Q: The target is the L,D-transpeptidase catalytic domain from Cohaesibacter: MLALGHSLISYLKTKIFTPLSKTAALGLMLTALLGATPSFATVNDEIQIRVDLAKQKMFVSINGWKKYTWPISSAREGFDTPEGLYRPTRMYETYRSKEYNNAPMPYSIFFYRGYAIHGTSAVKSLGTPASHGCIRLDPDNAKQLYELVDVNGKNNTRVFIH

The starting nanobody, numbered sequentially, is: QVQLVESGGGSVQAGGSLRLSCAASGVIPSILAMGWFRQAPGKQREFVAAITGDGDKTYYADSVKGRFTITRDNAKNTMYLQMDSLKPEDTAVYYCNALIIGLNGGARSYWGQGTQVTVSS

A model of the two together, with the target as the first chain:
Amino acid sequence: MLALGHSLISYLKTKIFTPLSKTAALGLMLTALLGATPSFATVNDEIQIRVDLAKQKMFVSINGWKKYTWPISSAREGFDTPEGLYRPTRMYETYRSKEYNNAPMPYSIFFYRGYAIHGTSAVKSLGTPASHGCIRLDPDNAKQLYELVDVNGKNNTRVFIH
Amino acid sequence: QVQLVESGGGSVQAGGSLRLSCAASGVIPSILAMGWFRQAPGKQREFVAAITGDGDKTYYADSVKGRFTITRDNAKNTMYLQMDSLKPEDTAVYYCNALIIGLNGGARSYWGQGTQVTVSS
Repeated sequence: MLALGHSLISYLKTKIFTPLSKTAALGLMLTALLGATPSFATVNDEIQIRVDLAKQKMFVSINGWKKYTWPISSAREGFDTPEGLYRPTRMYETYRSKEYNNAPMPYSIFFYRGYAIHGTSAVKSLGTPASHGCIRLDPDNAKQLYELVDVNGKNNTRVFIH
Repeated sequence: QVQLVESGGGSVQAGGSLRLSCAASGVIPSILAMGWFRQAPGKQREFVAAITGDGDKTYYADSVKGRFTITRDNAKNTMYLQMDSLKPEDTAVYYCNALIIGLNGGARSYWGQGTQVTVSS
């Protein structure tokens, strides 16, 4: 994991002690060497959810490391899954679609208007377009994704549908 | 390390135009998409526009459709945002974003430092 940023506090401490003797200069060199290892911990992981509509696959990366590749179902002929760059907006462990006969949408991650990524019992259709617009996942994969996003935060998650 | 450098921000009167640029530098394996986000004071960062790495598709937030145009120069790894018919509500810090596939096969977002756009009434 690579963090972009610098410790301002370490910089200020070095400047405060700059006018010291040659012995302090050796101490400054040791401090500078210790401060030259800028390993910055990220509070939350960055989650990248990429959906390839042509391949009917989802690719999930954490801080740039490939983690999961899953089959999905997006909109079938006559419907659209909206392409674009999104963020999760709302998340529900349980949800039912009022538009489509109260169909269960477990582990829903909404990203644009009423469009969501969610689990489906129609696992045999995964890998082919079969929905009215949402992105369907195997329920176990939807749970894993939901938990990953919940722990790391919606603001640290990106959804790219292309 | 990939770095993104924005330029072209500034101040204009409402109805005016600005062109933002974002140049990607460093080790650049494969760019899936580049885009612009903006953040006004006291608001959350919001999506503005994006373009795919091959330049085939563009995406726009509803609030900027028809006024903003995103383009890309693949040879320079540079993306441009032409902003026309600017409104005071377009005032924000604009951040360049690039979604890049690294050598490990994973995708990661990189962000620029931001460039200020100010549109006065």

All structures and effects here are predictions, with no binding measurements behind them.

In the first trial, what does A33V do in the binder's CDR1?

A: Predicted affinity is higher. Alanine reaches only the target's F160, while valine also meets L85, probably filling space between these hydrophobic side chains. This design becomes the reference, the running best on which the next trial builds.

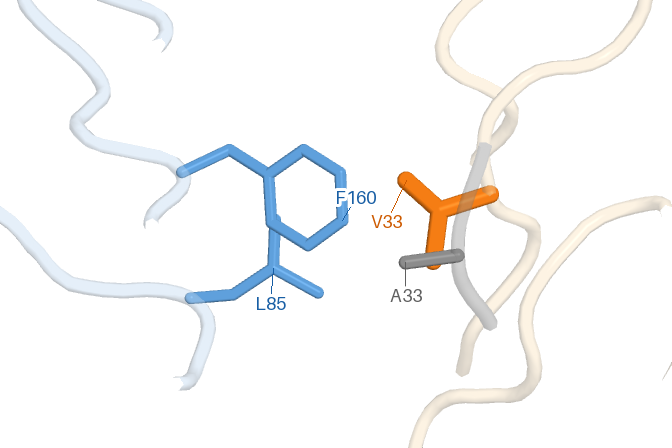
A33V beside target L85 and F160, with the old side chain gray, the new one orange and target residues blue. Each close-up shows one of several predicted models, with close polar atoms joined by dashes; some don't hold up in repeat predictions, and the text doesn't count them.

Q: What comes of I101L+S109K, both in CDR3?

A: Predicted affinity is far lower, and both edits are dropped. I101 grazes the target's R50, and S109 lies near its E46 and Q48. The variant cannot be placed reliably on the target, so there are no new contacts to show which edit is responsible.

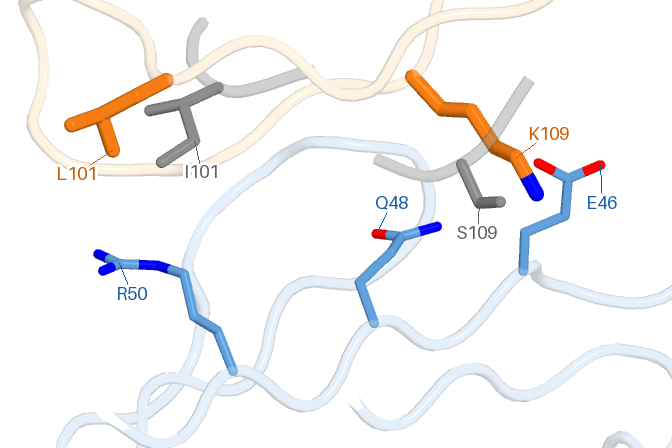
I101L+S109K with target E46, Q48 and R50.

Q: And N97Y, also in CDR3?

A: It gives higher predicted affinity and joins the reference. Asparagine only brushes the target's R158, whereas tyrosine rests against L85. The ring plausibly extends the hydrophobic patch that binder V33 already covers.

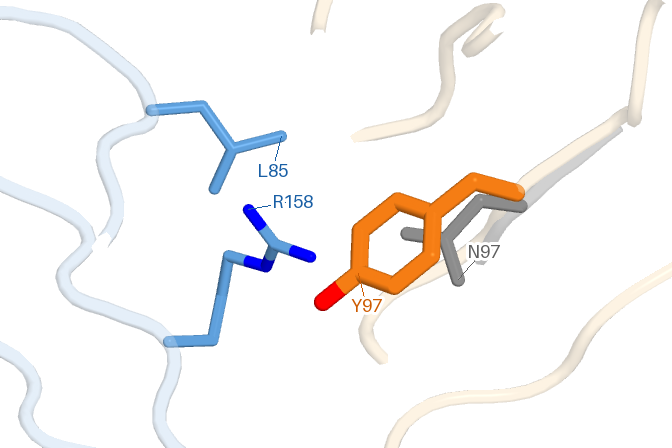
N97Y with target L85 and R158.

Q: How does G106H fare, further along CDR3?

A: Predicted affinity is lower, so glycine stays. It lies lightly along target S61 and G64 to K66. Histidine leans on W65 and K66 and hydrogen-bonds to the K66 backbone, but its neighbors shift. Binder N104 loses its hold on G64 and W65, and binder A107 trades its backbone hydrogen bond with S61 for one with G64. The rearrangement seems to cost more than histidine adds.

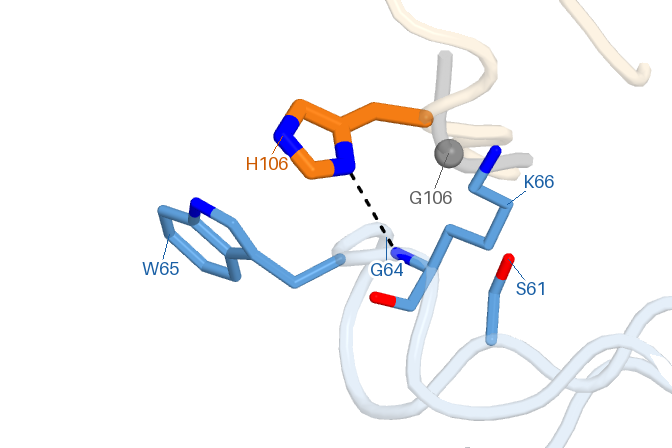
G106H with target S61, G64, W65 and K66.

Q: What about S109T?

A: The reference keeps serine, as predicted affinity is lower with threonine. Serine hydrogen-bonds to the target's Q48, and threonine to E46 instead. The added methyl may reorient the hydroxyl, though the exchange alone does not explain the loss.

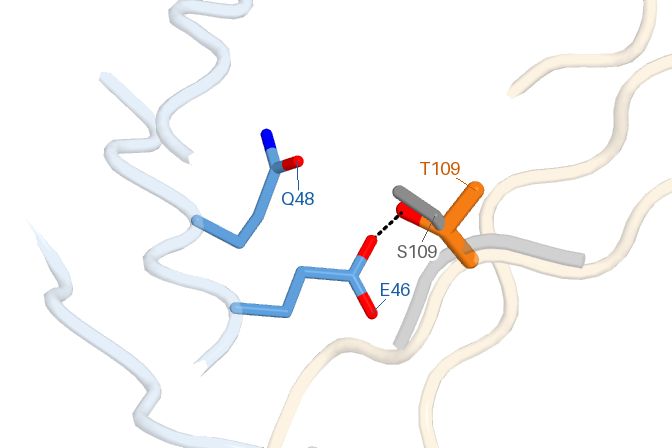
S109T with target E46 and Q48.

Q: What happens with V33L+Y97N?

A: The pair lowers predicted affinity and is discarded. Leucine meets target L85 and F160 as valine does, but asparagine has no stable contact to replace tyrosine's with L85. Binder L32 also reaches F160 while L99 leaves it. Undoing the helpful N97Y could account for the drop, so leucine's own effect is unclear.

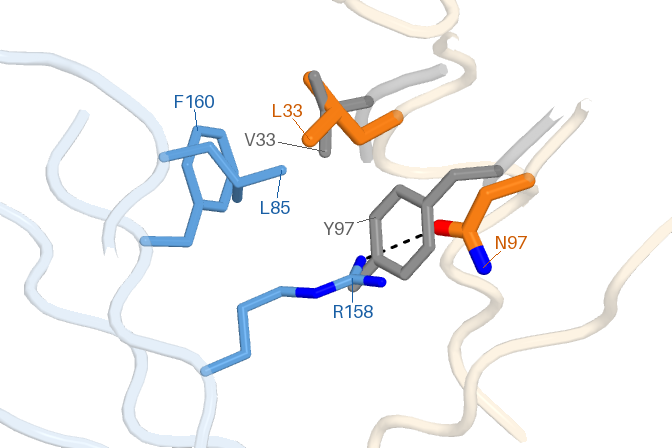
V33L+Y97N with target L85, R158 and F160.

Q: What does R108K do in CDR3?

A: Predicted affinity is about the same, and arginine stays. It lies against target N63 and G64 and hydrogen-bonds to the N63 backbone. Lysine keeps only the G64 contact, suggesting that the link to N63 contributes little.

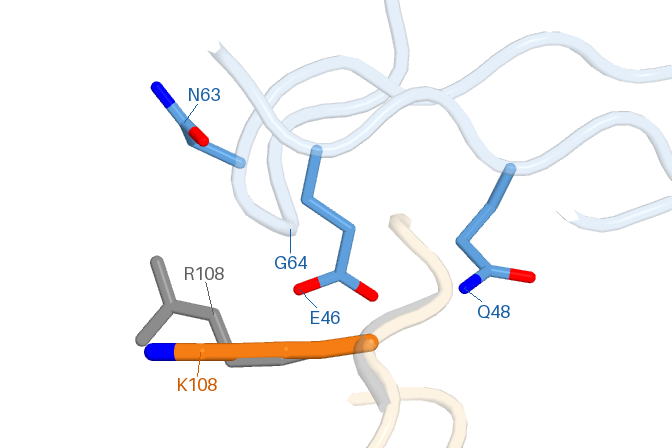
R108K with target E46, Q48, N63 and G64.

Q: And G105N, in the same loop?

A: There is no appreciable change in predicted affinity, so the reference stands. Glycine and asparagine both just skim the target's K66, although binder A107 gains contact with Q48. This position appears to have room for a side chain without making much use of it.

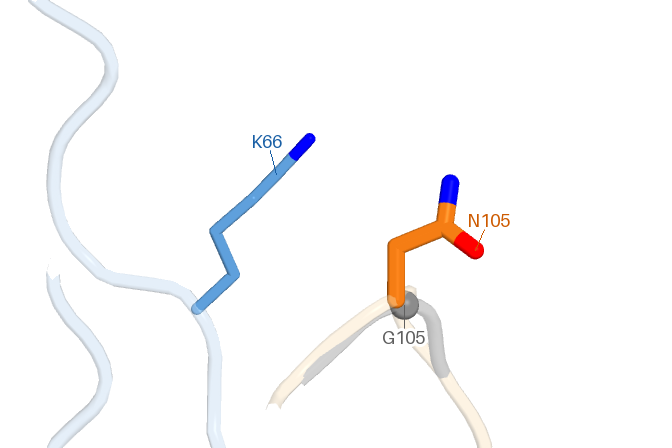
G105N with target K66.

Q: How does V33A+Y97L compare?

A: Its predicted affinity is lower, and neither edit is kept. Alanine retains target F160 but loses L85, while leucine touches L85 as tyrosine does. Binder L32 picks up F160, and A107 picks up Q48. Smaller side chains may cover the patch less fully, but reversing A33V could be explanation enough.

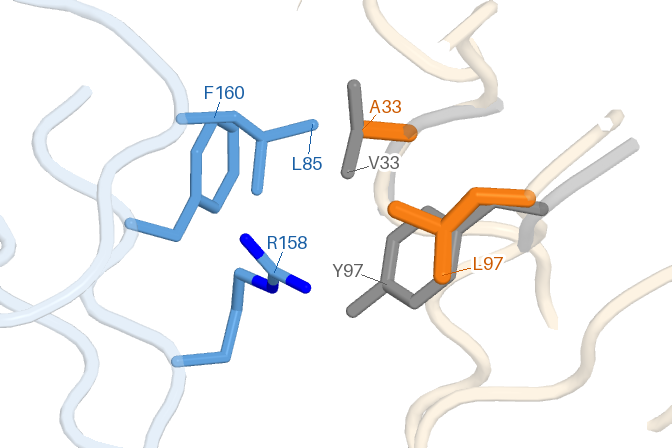
V33A+Y97L with target L85, R158 and F160.

Q: What about D56G+S109E, spanning CDR2 and CDR3?

A: Predicted affinity is higher, and both edits enter the reference. Position 56 has no lasting target contact before or after. At 109, serine's hydrogen bond to target Q48 gives way to a glutamate that lies against R158 and forms a salt bridge with it. That charge pairing is a plausible cause, but neither edit is tested alone.

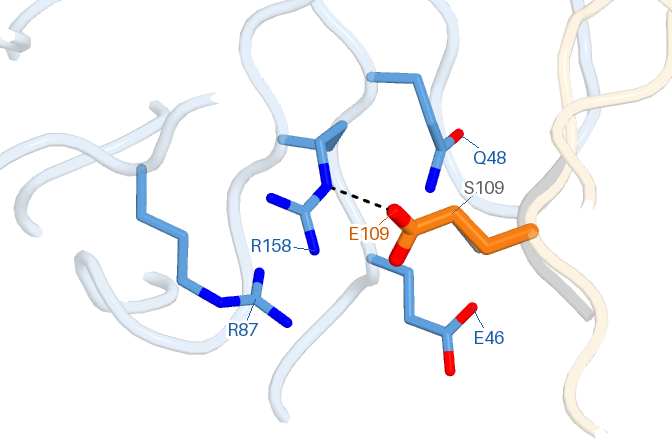
S109E with target E46, Q48, R87 and R158.

Q: What is the effect of A107P?

A: Predicted affinity holds roughly level, and alanine is retained. Proline, which has no backbone NH, loses the hydrogen bond to target S61 and settles against Q48. Binder N104 and R108 lose their hydrogen bonds to the G64 and N63 backbones. In return, binder Y97 hydrogen-bonds to R158, G106 to G64, and R108 forms a salt bridge with E46. Gains and losses apparently balance.

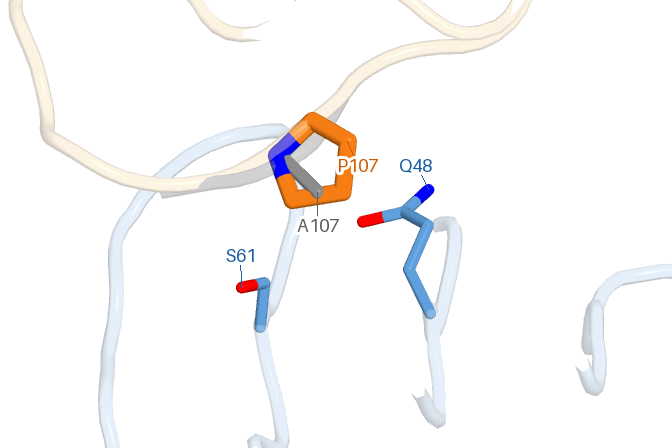
A107P with target Q48 and S61.

Q: How does Y59K do in CDR2?

A: Lower predicted affinity rules it out. Tyrosine hydrogen-bonds to target E83 and lies across E83, G84 and F160. Lysine hydrogen-bonds to Y86 and the E83 backbone but lacks that broad contact. The binder's framework residues F37 and F47 also lose R158 and L85, respectively. The flat ring may help seat this whole face.

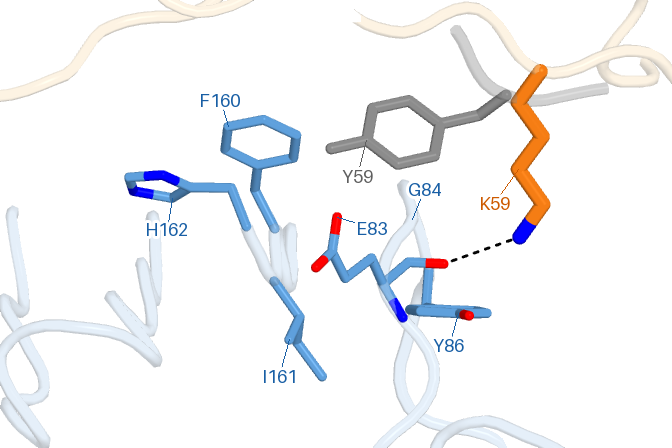
Y59K with target E83, G84, Y86, F160, I161 and H162.

Q: What does G106S give?

A: Much lower predicted affinity, so it is not adopted. Where glycine only grazes the target, serine presses against G64 and hydrogen-bonds to its backbone. As with histidine, binder A107 bonds to G64 and N104 stops doing so. Even a small side chain seems to disturb the loop, though the contacts do not explain so large a drop.

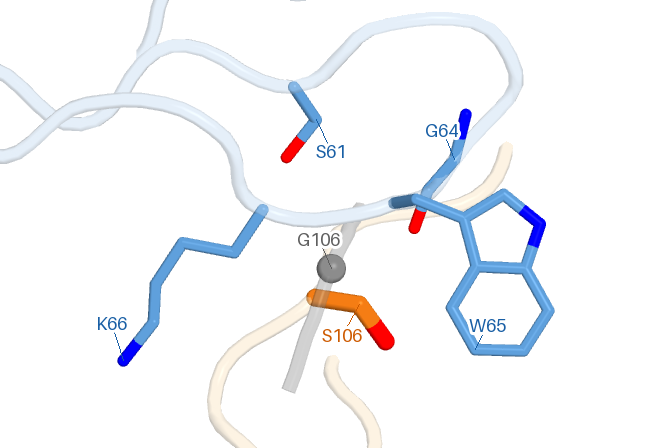
G106S with target S61, G64, W65 and K66.

Q: And L32F, in CDR1?

A: Predicted affinity comes out lower, and leucine remains. Phenylalanine keeps leucine's contact with target R50 and adds F160 and H162. However, binder V33 loses L85, and K57 no longer lies snugly against E83. The larger ring may nudge the binder out of its better fit.

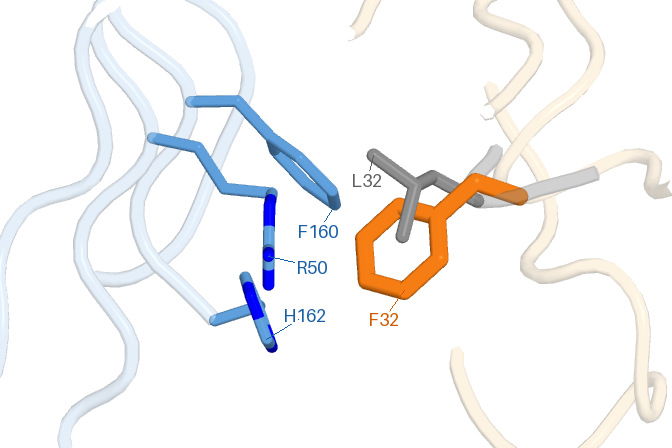
L32F with target R50, F160 and H162.

Q: What happens with R108D?

A: Predicted affinity is essentially unchanged, as is the reference. Like lysine, aspartate keeps target G64 and gives up N63. Since either charge is tolerated, charge here seems to matter little.

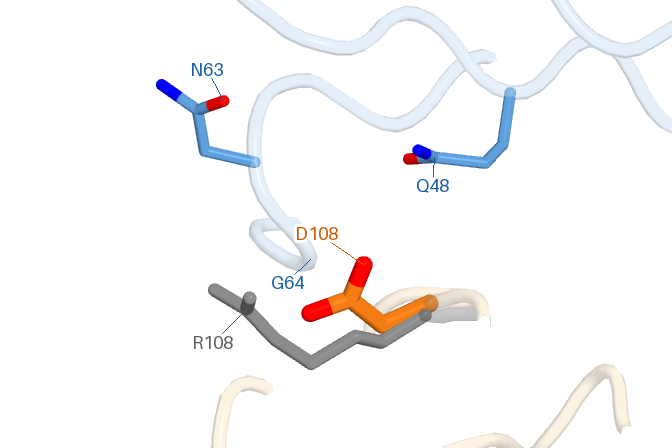
R108D with target Q48, N63 and G64, with the old binder overlaid on the new pose.

Q: What about Y59L+A107R?

A: Together they leave predicted affinity far lower and are set aside. The reference has Y59 against target E83, G84 and F160, and the A107 backbone bonded to S61. No dependable binding arrangement emerges for the variant. Losing the tyrosine may contribute, but the two effects cannot be separated.

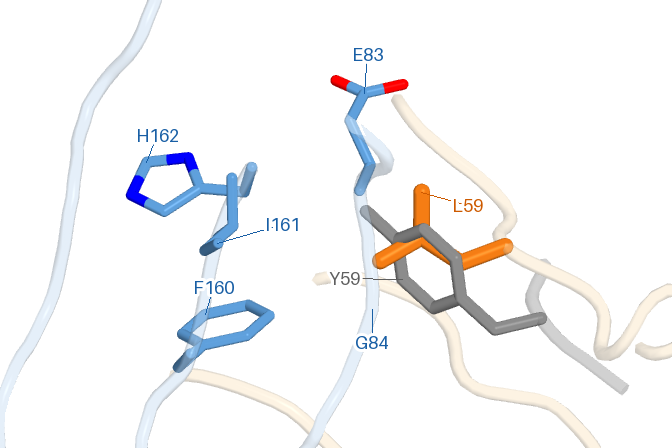
Y59L with target E83, G84, F160, I161 and H162.

Q: How does Y59N fare?

A: Tyrosine stays, because predicted affinity is lower with asparagine. The shorter side chain only brushes target G84 and L85, losing the E83 hydrogen bond and the F160 contact. As with lysine, polarity apparently cannot replace the ring.

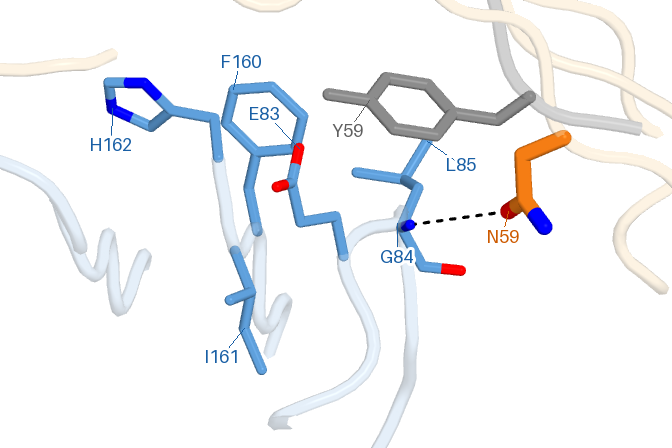
Y59N with target E83, G84, L85, F160, I161 and H162.

Q: And G106E?

A: Predicted affinity is far lower, so glycine is kept. Glutamate sits against target G64 and W65, and binder A107 again bonds to G64. Binder N104 loses G64 and W65, and Y59 loses F160. Three dissimilar replacements all do harm, suggesting that the loop needs glycine's small size or backbone freedom.

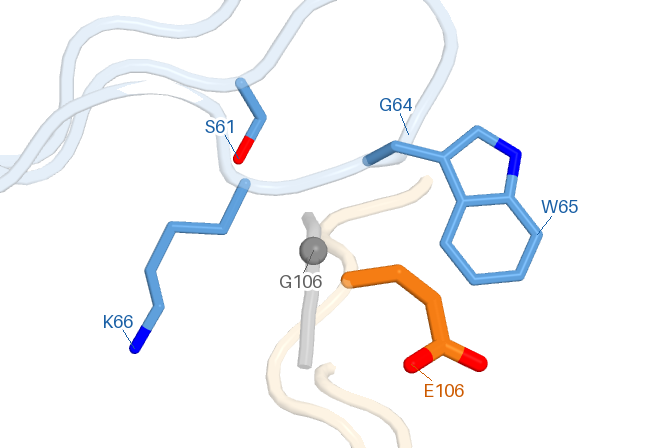
G106E with target S61, G64, W65 and K66.

Q: Which design is best overall?

A: The one carrying A33V+D56G+N97Y+S109E. Its predicted affinity is far higher than that of the start, and its interface is modelled with confidence: QVQLVESGGGSVQAGGSLRLSCAASGVIPSILVMGWFRQAPGKQREFVAAITGDGGKTYYADSVKGRFTITRDNAKNTMYLQMDSLKPEDTAVYYCYALIIGLNGGAREYWGQGTQVTVSS

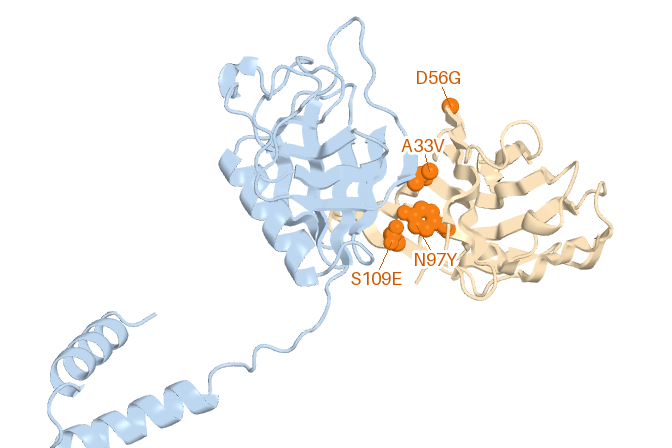
The final complex, with the target pale blue, the binder pale orange and the side chains that differ from the start as orange spheres.

Q: What does this target want from a binder?

A: The predictions favor hydrophobic cover over the target's L85 and F160, from binder V33 and Y97 supported by F47 and L99. They favor tyrosine at 59, whose ring spans target E83, G84 and F160 and whose hydroxyl can bond to E83. Opposite charges pair binder K57 with E83 and binder E109 with R158, although E109 helps only in a trial that also includes D56G.

Along the target's S61 to K66 stretch, the preferred CDR3 keeps glycine at 106, with N104 and the A107 backbone making hydrogen bonds. Binder positions 105 and 108 tolerate the replacements tried, and 107 accepts proline. The predictions argue against a side chain at 106, lysine or asparagine at 59, phenylalanine at 32 and threonine at 109. Extra contacts are no sure gain when they displace those of neighboring residues.